# Antibody Fv designs against a Bacillota serine aminopeptidase S33 domain-containing protein

Target sequence: MRLMMLYGVNCTKDVWNHIVPYFKNFEIDYVEYPHEITSTAKKVDDITEWVYKNYNQHHYDAIIGHSLGGIIAMQLITKYKMKVDKLIYLDTNLKPANKFYRNLMTQKNMEKYGVSILQILNKERRFYTDELLESIQVDFDYTNLVNEIPQNIYAIYGDRGMPEYPNKIQDLNLSPQTLSNLNLVFIHNSCHMIMVENPKQLSEVIKKILEAK

Starting Fv, numbered sequentially along each chain: VH: EVQLQESGPSLVKPSQTLSLTCSVTGDSVTRNDWSWIRKFPGNKLEYMGYIGRTGDTDYHPSLKSRISITRDTSKNQYYLQLNSVTTEDTATYYCASDDLNVWGAGTTVTVSS VL: DIVLTQSPATLSVTPGDSVSLSCRASQSIVLFLHWYQQKSHESPRLLIKYTLLLMSGIPSRFSGSGSGTDFTLSINSVETEDFGMYFCQQDSEWPETFGGGTKLEIK

This is the structural model for those sequences.
């Protein structure tokens, strides 16, 4: 199986380090965006274009996109018609979501991983434009991309350590039509940084998705 | 670009209700969570509460019995109501995005007879 | 409620000096400590989130450090536009609370 991994804004491919051991039988492209591309990008499409130009040679069994990487994954399918069987995104908001979805990590995971992750974010943020950041954090709506994707879309979110929170679907601020096109999955004891916070459960869920017809 | 502007009375009598408006431009009031913060004489800041995207609210426990935060989506505004004010409620009142990244200019309210 | 204690209350410096502002929490807040600047006649501006993360548009002379209960905002080579009030704020536990502030003023 061949997979593509797309990290989010202010990250590096190192965010995947905790899941790597679970996928050793897979061919995986851990995409890393050049700073010359991210430092000039004014919209997500600018990064997506670079990814397409450098990774269009293969059929992918799945693309896994984290945060910004989820939007990139959708654009690779809709704008560039890449050959992809399944789309998986991790804590990507298609529209601004409620406060429940804005935490970086749980308190326990922040204590364990916070310094290392925040150092990566702080170092990398210098290589992104304010215009790009606003397009994915402040005023945005990417829900129309969902309608253009014939593949099954798997939307994976952390449960924020609150598995019984009654409004977790509502807090995504997505229409019933958009929700009907998504297969929602929640990973225990994780927020935004799911692949760092609960790599074992995330890997198990991804493998089940890949085995599904 | 998101911009916030407070409006309302500069003087309120004790026991009356303080009512303030925050006008939001550059974003929809339903697309973010919005907060009220106040700064007392002497520069002490207090987080008063918020209204979320779905209309959910939470308030500082010391204010819970007399505070209300509401919104009007047609006007793209959200509101603070503080009942039964005393001179101790004299402060500069700010509206802000709930991540406290964008703040209004603030409006000073004096509670005096 | 979590009490944040800022020290010193006032810090008088000459432009070009490097300074450190302290914020101390009454219980561990891990890394959930944020720093704000408020200049005279202006609204507060978020400088640093989660102790360490410098916000977009904020000069690199600002940095944050600490964890748990002890936090520091550092300004390397203070510039004239840096004078004003500095507040810490926590959101580890409801209700969110602010420190009492440090006034950074010209000597």
């Amino acid at each position: 199986m061949r997979l593509m991994m797309l990290y989010g804004v202010n990250c590096t491919k190192d965010v995947w380090n905790h899941i790597v051991p679970y996928f050793k039988n897979f061919e995986i492209d851990y995409v890393e965006y050049p700073h010359e591309i991210t430092s000039t990008a004014k919209k997500v499409d600018d990064i997506t274009e670079w990814v397409y130009k450098n990774y269009n040679q293969h059929h992918y069994d799945a693309i896994i996109g984290h945060s910004l990487g989820g939007i990139i994954a959708m654009q690779l399918i809709t704008k560039y018609k890449m050959k992809v069987d399944k789309l998986i995104y991790l804590d990507t908001n298609l529209k601004p979501a409620n406060k429940f979805y804005r935490n970086l990590m749980t308190q326990k995971n922040m204590e364990k991983y916070g310094v290392s992750i925040l150092q990566i974010l702080n170092k990398e943020r210098r290589f992104y434009t304010d215009e790009l950041l606003e397009s994915i954090q402040v005023d945005f709506d990417y829900t129309n991309l969902v309608n253009e994707i014939p593949q099954n879309i798997y939307a994976i979110y952390g449960d924020r350590g609150m598995p019984e929170y009654p409004n977790k679907i509502q807090d995504l601020n997505l229409s019933p039509q958009t929700l009907s096109n998504l297969n929602l999955v929640f990973i225990h004891n994780s927020c935004h940084m799911i692949m760092v916070e609960n790599p074992k459960q995330l890997s198990e869920v991804i493998k089940k998705i890949l085995e599904a017809k | 670009e998101v911009q916030l502007q407070e409006s309302g009375p500069s003087l309120v009598k004790p026991s009356q209700t303080l009512s303030l408006t925050c006008s939001v431009t550059g974003d929809s009031v339903t697309r973010n969570d919005w907060s009220w913060i106040r700064k007392f004489p002497g520069n002490k800041l207090e987080y008063m509460g918020y209204i979320g995207r779905t209309g959910d609210t939470d308030y500082h426990p010391s204010l819970k019995s007399r505070i209300s935060i509401t919104r009007d989506t047609s006007k793209n505004q959200y509101y603070l109501q503080l009942n039964s004010v005393t001179t101790e409620d004299t402060a500069t009142y700010y509206c802000a995005s709930d991540d406290l990244n964008v703040w209004g200019a603030g409006t000073t309210v004096t509670v005096s007879s | 409620d979590i009490v944040l204690t800022q020290s010193p209350a006032t810090l008088s410096v000459t432009p070009g000096d490097s300074v450190s502002l302290s914020c101390r929490a009454s219980q561990s807040i891990v890394l959930f400590l944020h720093w704000y600047q408020q200049k005279s006649h202006e609204s507060p501006r978020l400088l640093i989130k989660y102790t360490l993360l410098l916000m977009s548009g904020i000069p690199s002379r600002f940095s944050g450090s600490g964890s748990g209960t002890d936090f520091t905002l550092s300004i390397n080579s203070v510039e004239t536009e840096d004078f004003g009030m500095y507040f810490c704020q926590q959101d580890s536990e409801w209700p969110e609370t602010f420190g009492g502030g440090t006034k950074l003023e010209i000597k």

All structures and binding outcomes described here were computed rather than measured.

## Heavy-chain T54K

Heavy-chain T54, in CDR-H2, rested against target Q170. Introduced into the starting template, T54K gave a predicted affinity that was severely compromised. No reliable pose emerged, so the cause was uncertain, but a long, charged lysine may not have fitted where threonine did.

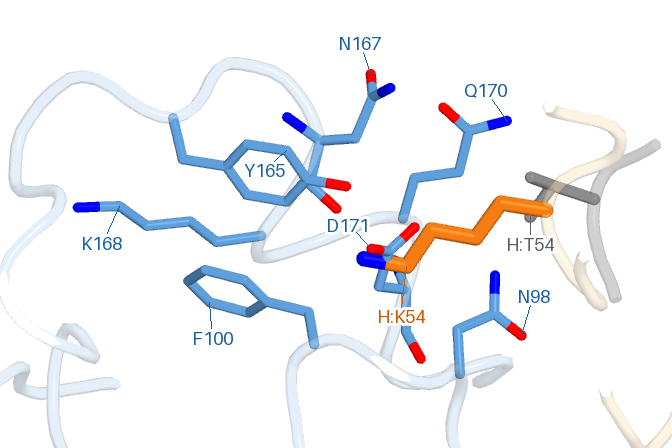
Heavy-chain T54K overlaid on the template's pose near Q170 and D171, with the old side chain gray, the new one orange and target residues blue. Throughout, dashed lines are the polar contacts of just the one model drawn; the description keeps to bonds found in a majority of the models.

## Light-chain Y50F

Light-chain Y50, in CDR-L2, packed against target L104, M110 and L118. Relative to the template, Y50F was likely very detrimental to binding. The model could not place the Fv with confidence. Phenylalanine lacks only the hydroxyl, suggesting that this group mattered, although the tyrosine's contacts did not show why.

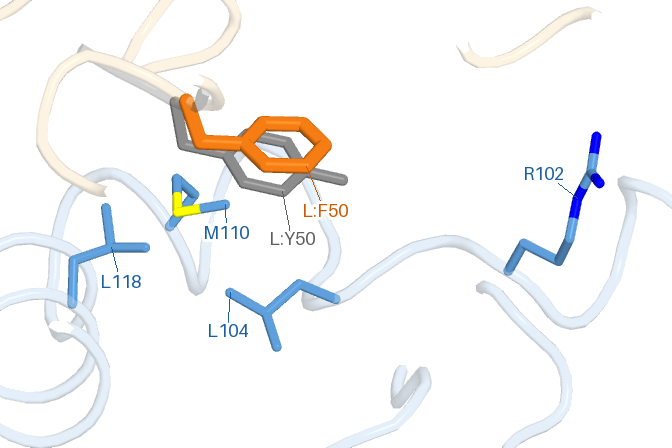
Light-chain Y50F overlaid on the template's pose beside target L104, M110 and L118.

## Light-chain L31A

Light-chain L31, in CDR-L1, lay against the helical target residues M110, G114, V115 and L118. L31A was expected to weaken the complex greatly, and its pose was unresolved. Alanine was probably too short to cover the hydrophobic surface around G114.

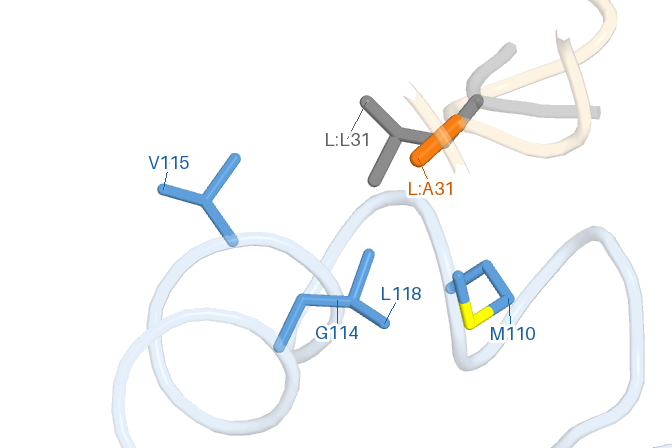
Light-chain L31A with target M110, G114, V115 and L118.

## Heavy-chain N32D

Heavy-chain N32, in CDR-H1, hydrogen-bonded to target R102. N32D was flagged for a predicted affinity loss. Despite its complementary charge, aspartate made no stable target contact. Heavy-chain R53 also left target N173, light-chain L53 left target L121, and light-chain E96 lost its salt bridge to target K99. The neutral amide may have helped position the loop.

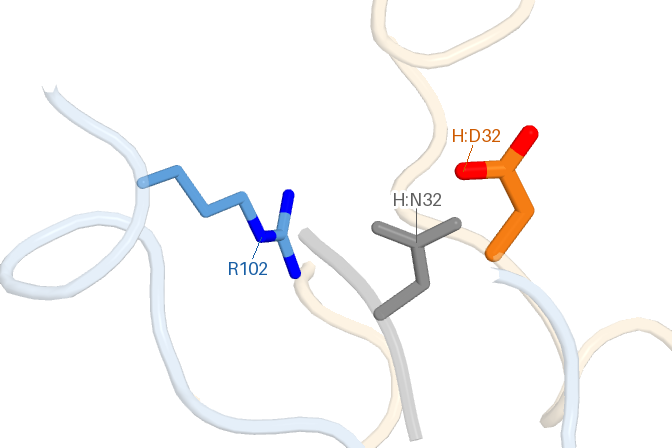
Heavy-chain N32D with target R102.

## Light-chain S56D

Light-chain S56, in CDR-L2, formed a hydrogen bond with target D130. Applied to the template, S56D was predicted to be highly detrimental to binding. No trustworthy pose was found, plausibly because a hydrogen-bond donor had become a carboxylate that repelled D130.

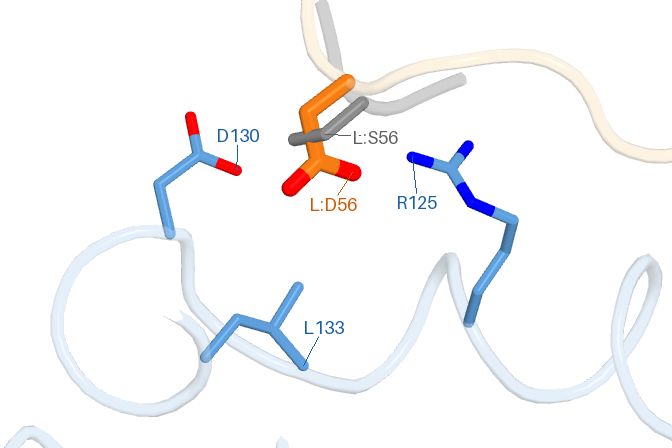
Light-chain S56D overlaid on the template's pose near target R125, D130 and L133.

## Light-chain Y50V

This substitution put a branched aliphatic residue in place of the light-chain tyrosine touching target L104, M110 and L118. With Y50V, predicted affinity fell sharply, and the binding mode was uncertain. As with phenylalanine, hydrophobicity alone appeared insufficient.

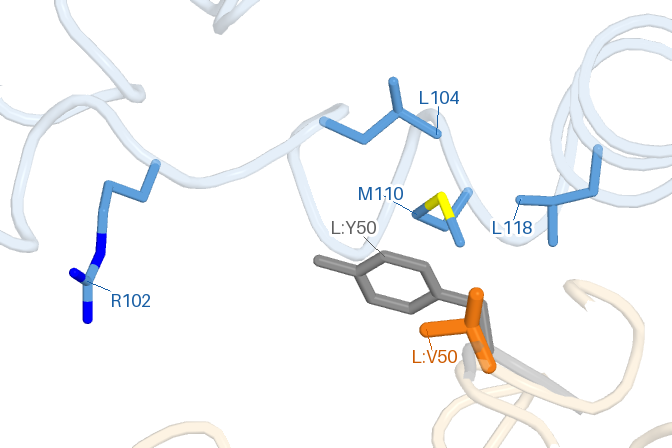
Light-chain Y50V with target R102, L104, M110 and L118.

## Light-chain F32I

Light-chain F32, in CDR-L1, contacted target Q107 and M110. F32I was likely far worse for binding than the template, and yielded no dependable pose. Isoleucine presumably could not reproduce the broad, flat surface that the ring offered those side chains.

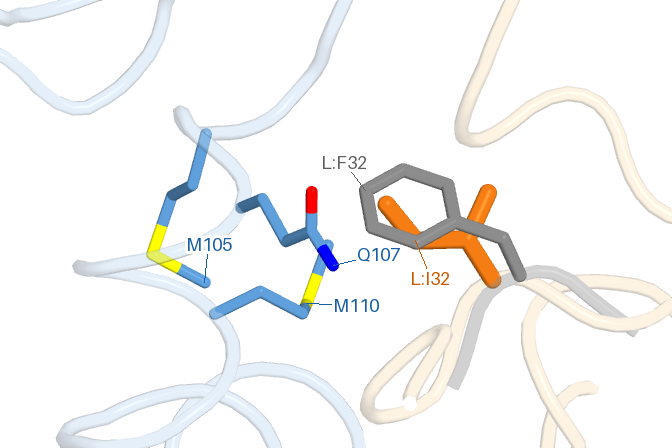
Light-chain F32I with target M105, Q107 and M110.

## Light-chain Y50S

Here a small polar residue replaced the light-chain tyrosine that met target L104, M110 and L118. Y50S was expected to weaken the complex severely, and the Fv again had no convincing placement. Together, the substitutions at this position suggested a need for both the ring and its hydroxyl.

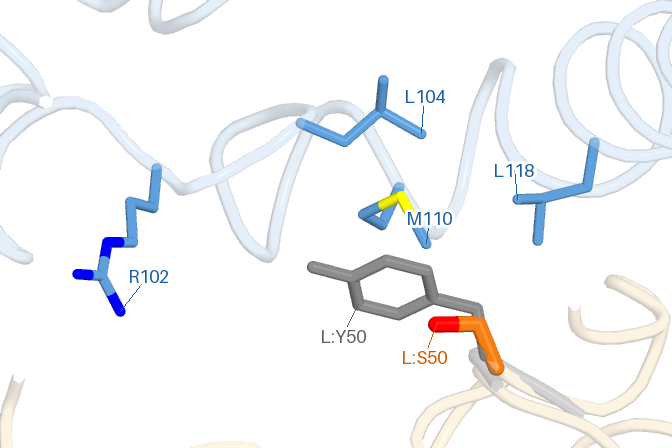
Light-chain Y50S with target R102, L104, M110 and L118.

## Light-chain L54Q

Light-chain L54, in CDR-L2, made a backbone hydrogen bond to target N122. L54Q was flagged as leaving predicted affinity about unchanged, and the template was kept. Glutamine retained that bond and engaged target R125 through both backbone and side chain, while heavy-chain D98 lost its salt bridge to target R102. These changes may have offset each other, and a backbone contact depends little on the side chain.

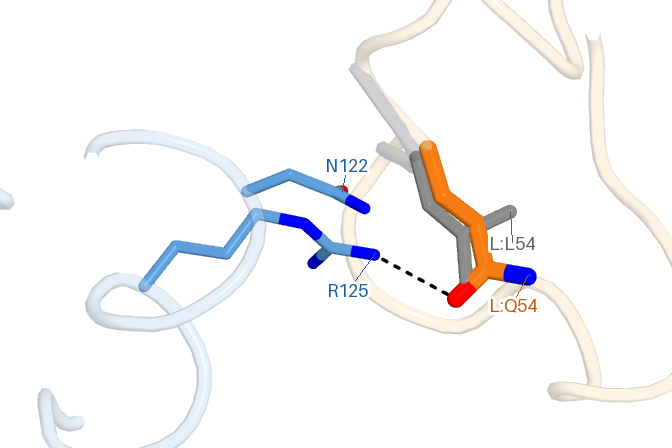
Light-chain L54Q with target N122 and R125.

## Heavy-chain R53Y

Heavy-chain R53, in CDR-H2, hydrogen-bonded to the backbone of target P96 and A97 and packed against them, N98 and N173. It also sat near the like-charged target R102. R53Y was predicted to benefit binding, and this design became the template.

Tyrosine packed against target N98, K99, Y165 and D171, hydrogen-bonding to Y165 and D171. Salt bridges from heavy-chain R31 to target D139 and from light-chain E96 to target K99 disappeared. The new contacts and reduced repulsion may have outweighed those losses in this pose.

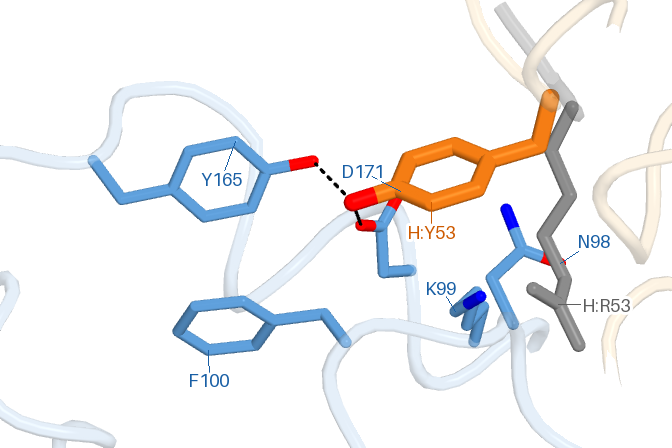
Heavy-chain R53Y near target N98, K99, Y165 and D171, with the earlier binder overlaid on the new pose.

## Light-chain L52H

In the R53Y template, light-chain L52 of CDR-L2 touched target V115 and L118, and its backbone hydrogen-bonded to N122. L52H severely compromised predicted affinity and left the pose undetermined. A polar imidazole was probably a poor partner for the aliphatic surface.

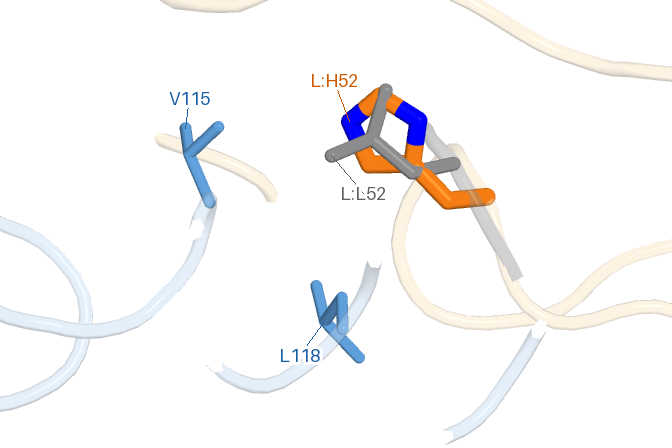
Light-chain L52H with target V115 and L118.

## Heavy-chain R31P

Heavy-chain R31, in CDR-H1, now lay against target P96 and N173, with a backbone hydrogen bond to R102. Relative to the template, R31P was likely beneficial for binding, and it was carried forward alongside R53Y.

Proline only grazed target P96, and the pose shifted. Light-chain E96 regained its salt bridge to target K99, while heavy-chain D98 moved off K99 and heavy-chain Y53 lost its hydrogen bonds to target Y165 and D171. The benefit may have come from a constrained loop reseating the Fv, since proline itself contributed little contact.

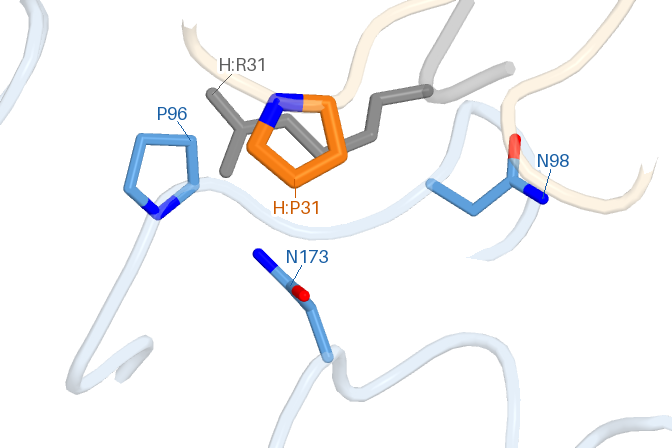
Heavy-chain R31P with target P96, N98 and N173.

## Heavy-chain D98G

Heavy-chain D98, in CDR-H3, made only marginal contact with target R102 in this template. D98G was expected to weaken the complex greatly. Glycine was similarly peripheral to R102, while heavy-chain Y53 reached target N173 and heavy-chain D27 approached the like-charged target D139. Direct contacts did not explain so large a loss, though that repulsion or a looser CDR-H3 may have contributed.

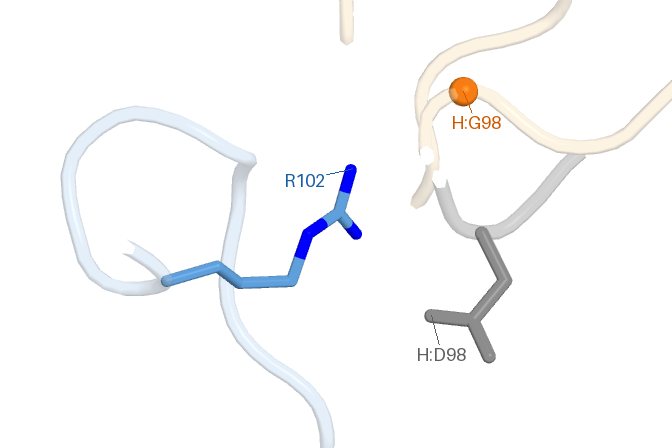
Heavy-chain D98G near target R102, with the earlier binder overlaid on the new pose.

## Heavy-chain P31G

Heavy-chain P31 just brushed target P96. P31G was flagged for a predicted drop in affinity. Glycine lightly touched target P96 and R102, so contacts hardly differed. With arginine and glycine both faring worse than proline, backbone restraint seemed a better explanation than simply removing bulk or charge.

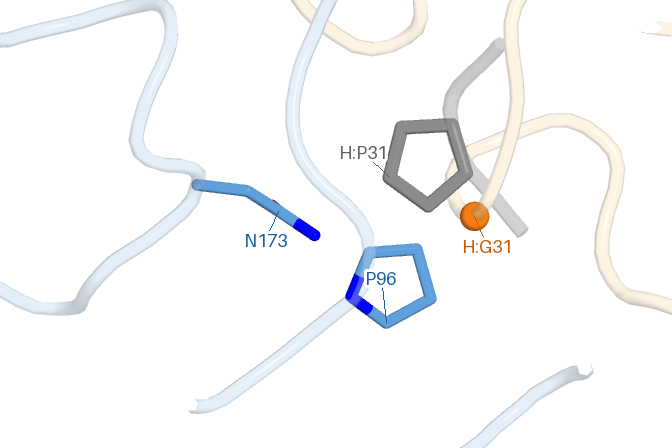
Heavy-chain P31G with target P96 and N173.

## Heavy-chain Y53R

Heavy-chain Y53 rested on target N98. Applied to the template containing P31, the reversion Y53R was predicted to be roughly neutral for binding, and tyrosine was retained. Arginine packed against target P96 and N173 and made a backbone hydrogen bond with N98, while heavy-chain D33 lost its packing against target K99. Tyrosine's earlier advantage apparently depended on the previous pose, in which it had bonded to Y165 and D171.

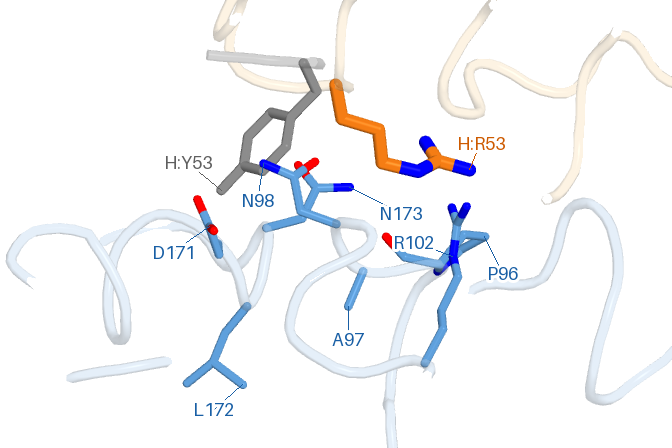
Heavy-chain Y53R with target P96, N98, R102 and N173.

## The resulting design and the target's preferences

The best design carried heavy-chain R31P and R53Y. It was predicted to bind far better than the starting Fv, with moderate confidence in the modelled interface.

Its sequence: VH: EVQLQESGPSLVKPSQTLSLTCSVTGDSVTPNDWSWIRKFPGNKLEYMGYIGYTGDTDYHPSLKSRISITRDTSKNQYYLQLNSVTTEDTATYYCASDDLNVWGAGTTVTVSS VL: DIVLTQSPATLSVTPGDSVSLSCRASQSIVLFLHWYQQKSHESPRLLIKYTLLLMSGIPSRFSGSGSGTDFTLSINSVETEDFGMYFCQQDSEWPETFGGGTKLEIK

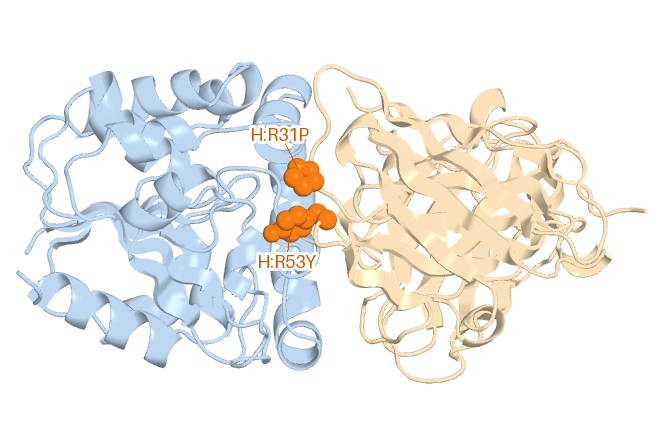
The whole final complex, with the target pale blue, the binder pale orange and the side chains that differ from the start as orange spheres.

The predictions favored substantial hydrophobic cover for target L104, M110, V115 and L118. On the light chain, that meant leucines at 31 and 52, phenylalanine at 32 and specifically tyrosine at 50. Around this patch, light-chain S92 hydrogen-bonded to target Q107, the CDR-L2 backbone engaged target N122 and R125, and light-chain S56 suited target D130. Light-chain position 54 accepted leucine or glutamine.

At target K99 and R102, the final model placed acidic partners: heavy-chain D33 and light-chain E96 paired with K99, and heavy-chain D99 paired with both. Heavy-chain S28 hydrogen-bonded to target D139. The predictions also favored neutral N32, rigid P31, T54 and D98 on the heavy chain, with either tyrosine or arginine at 53 once P31 was present.

They argued against shrinking the light-chain hydrophobic residues or making them polar, removing the hydroxyl of light-chain Y50, and placing an acid opposite target D130. On the heavy chain, they disfavored aspartate at 32, lysine at 54 and glycine at 31 or 98.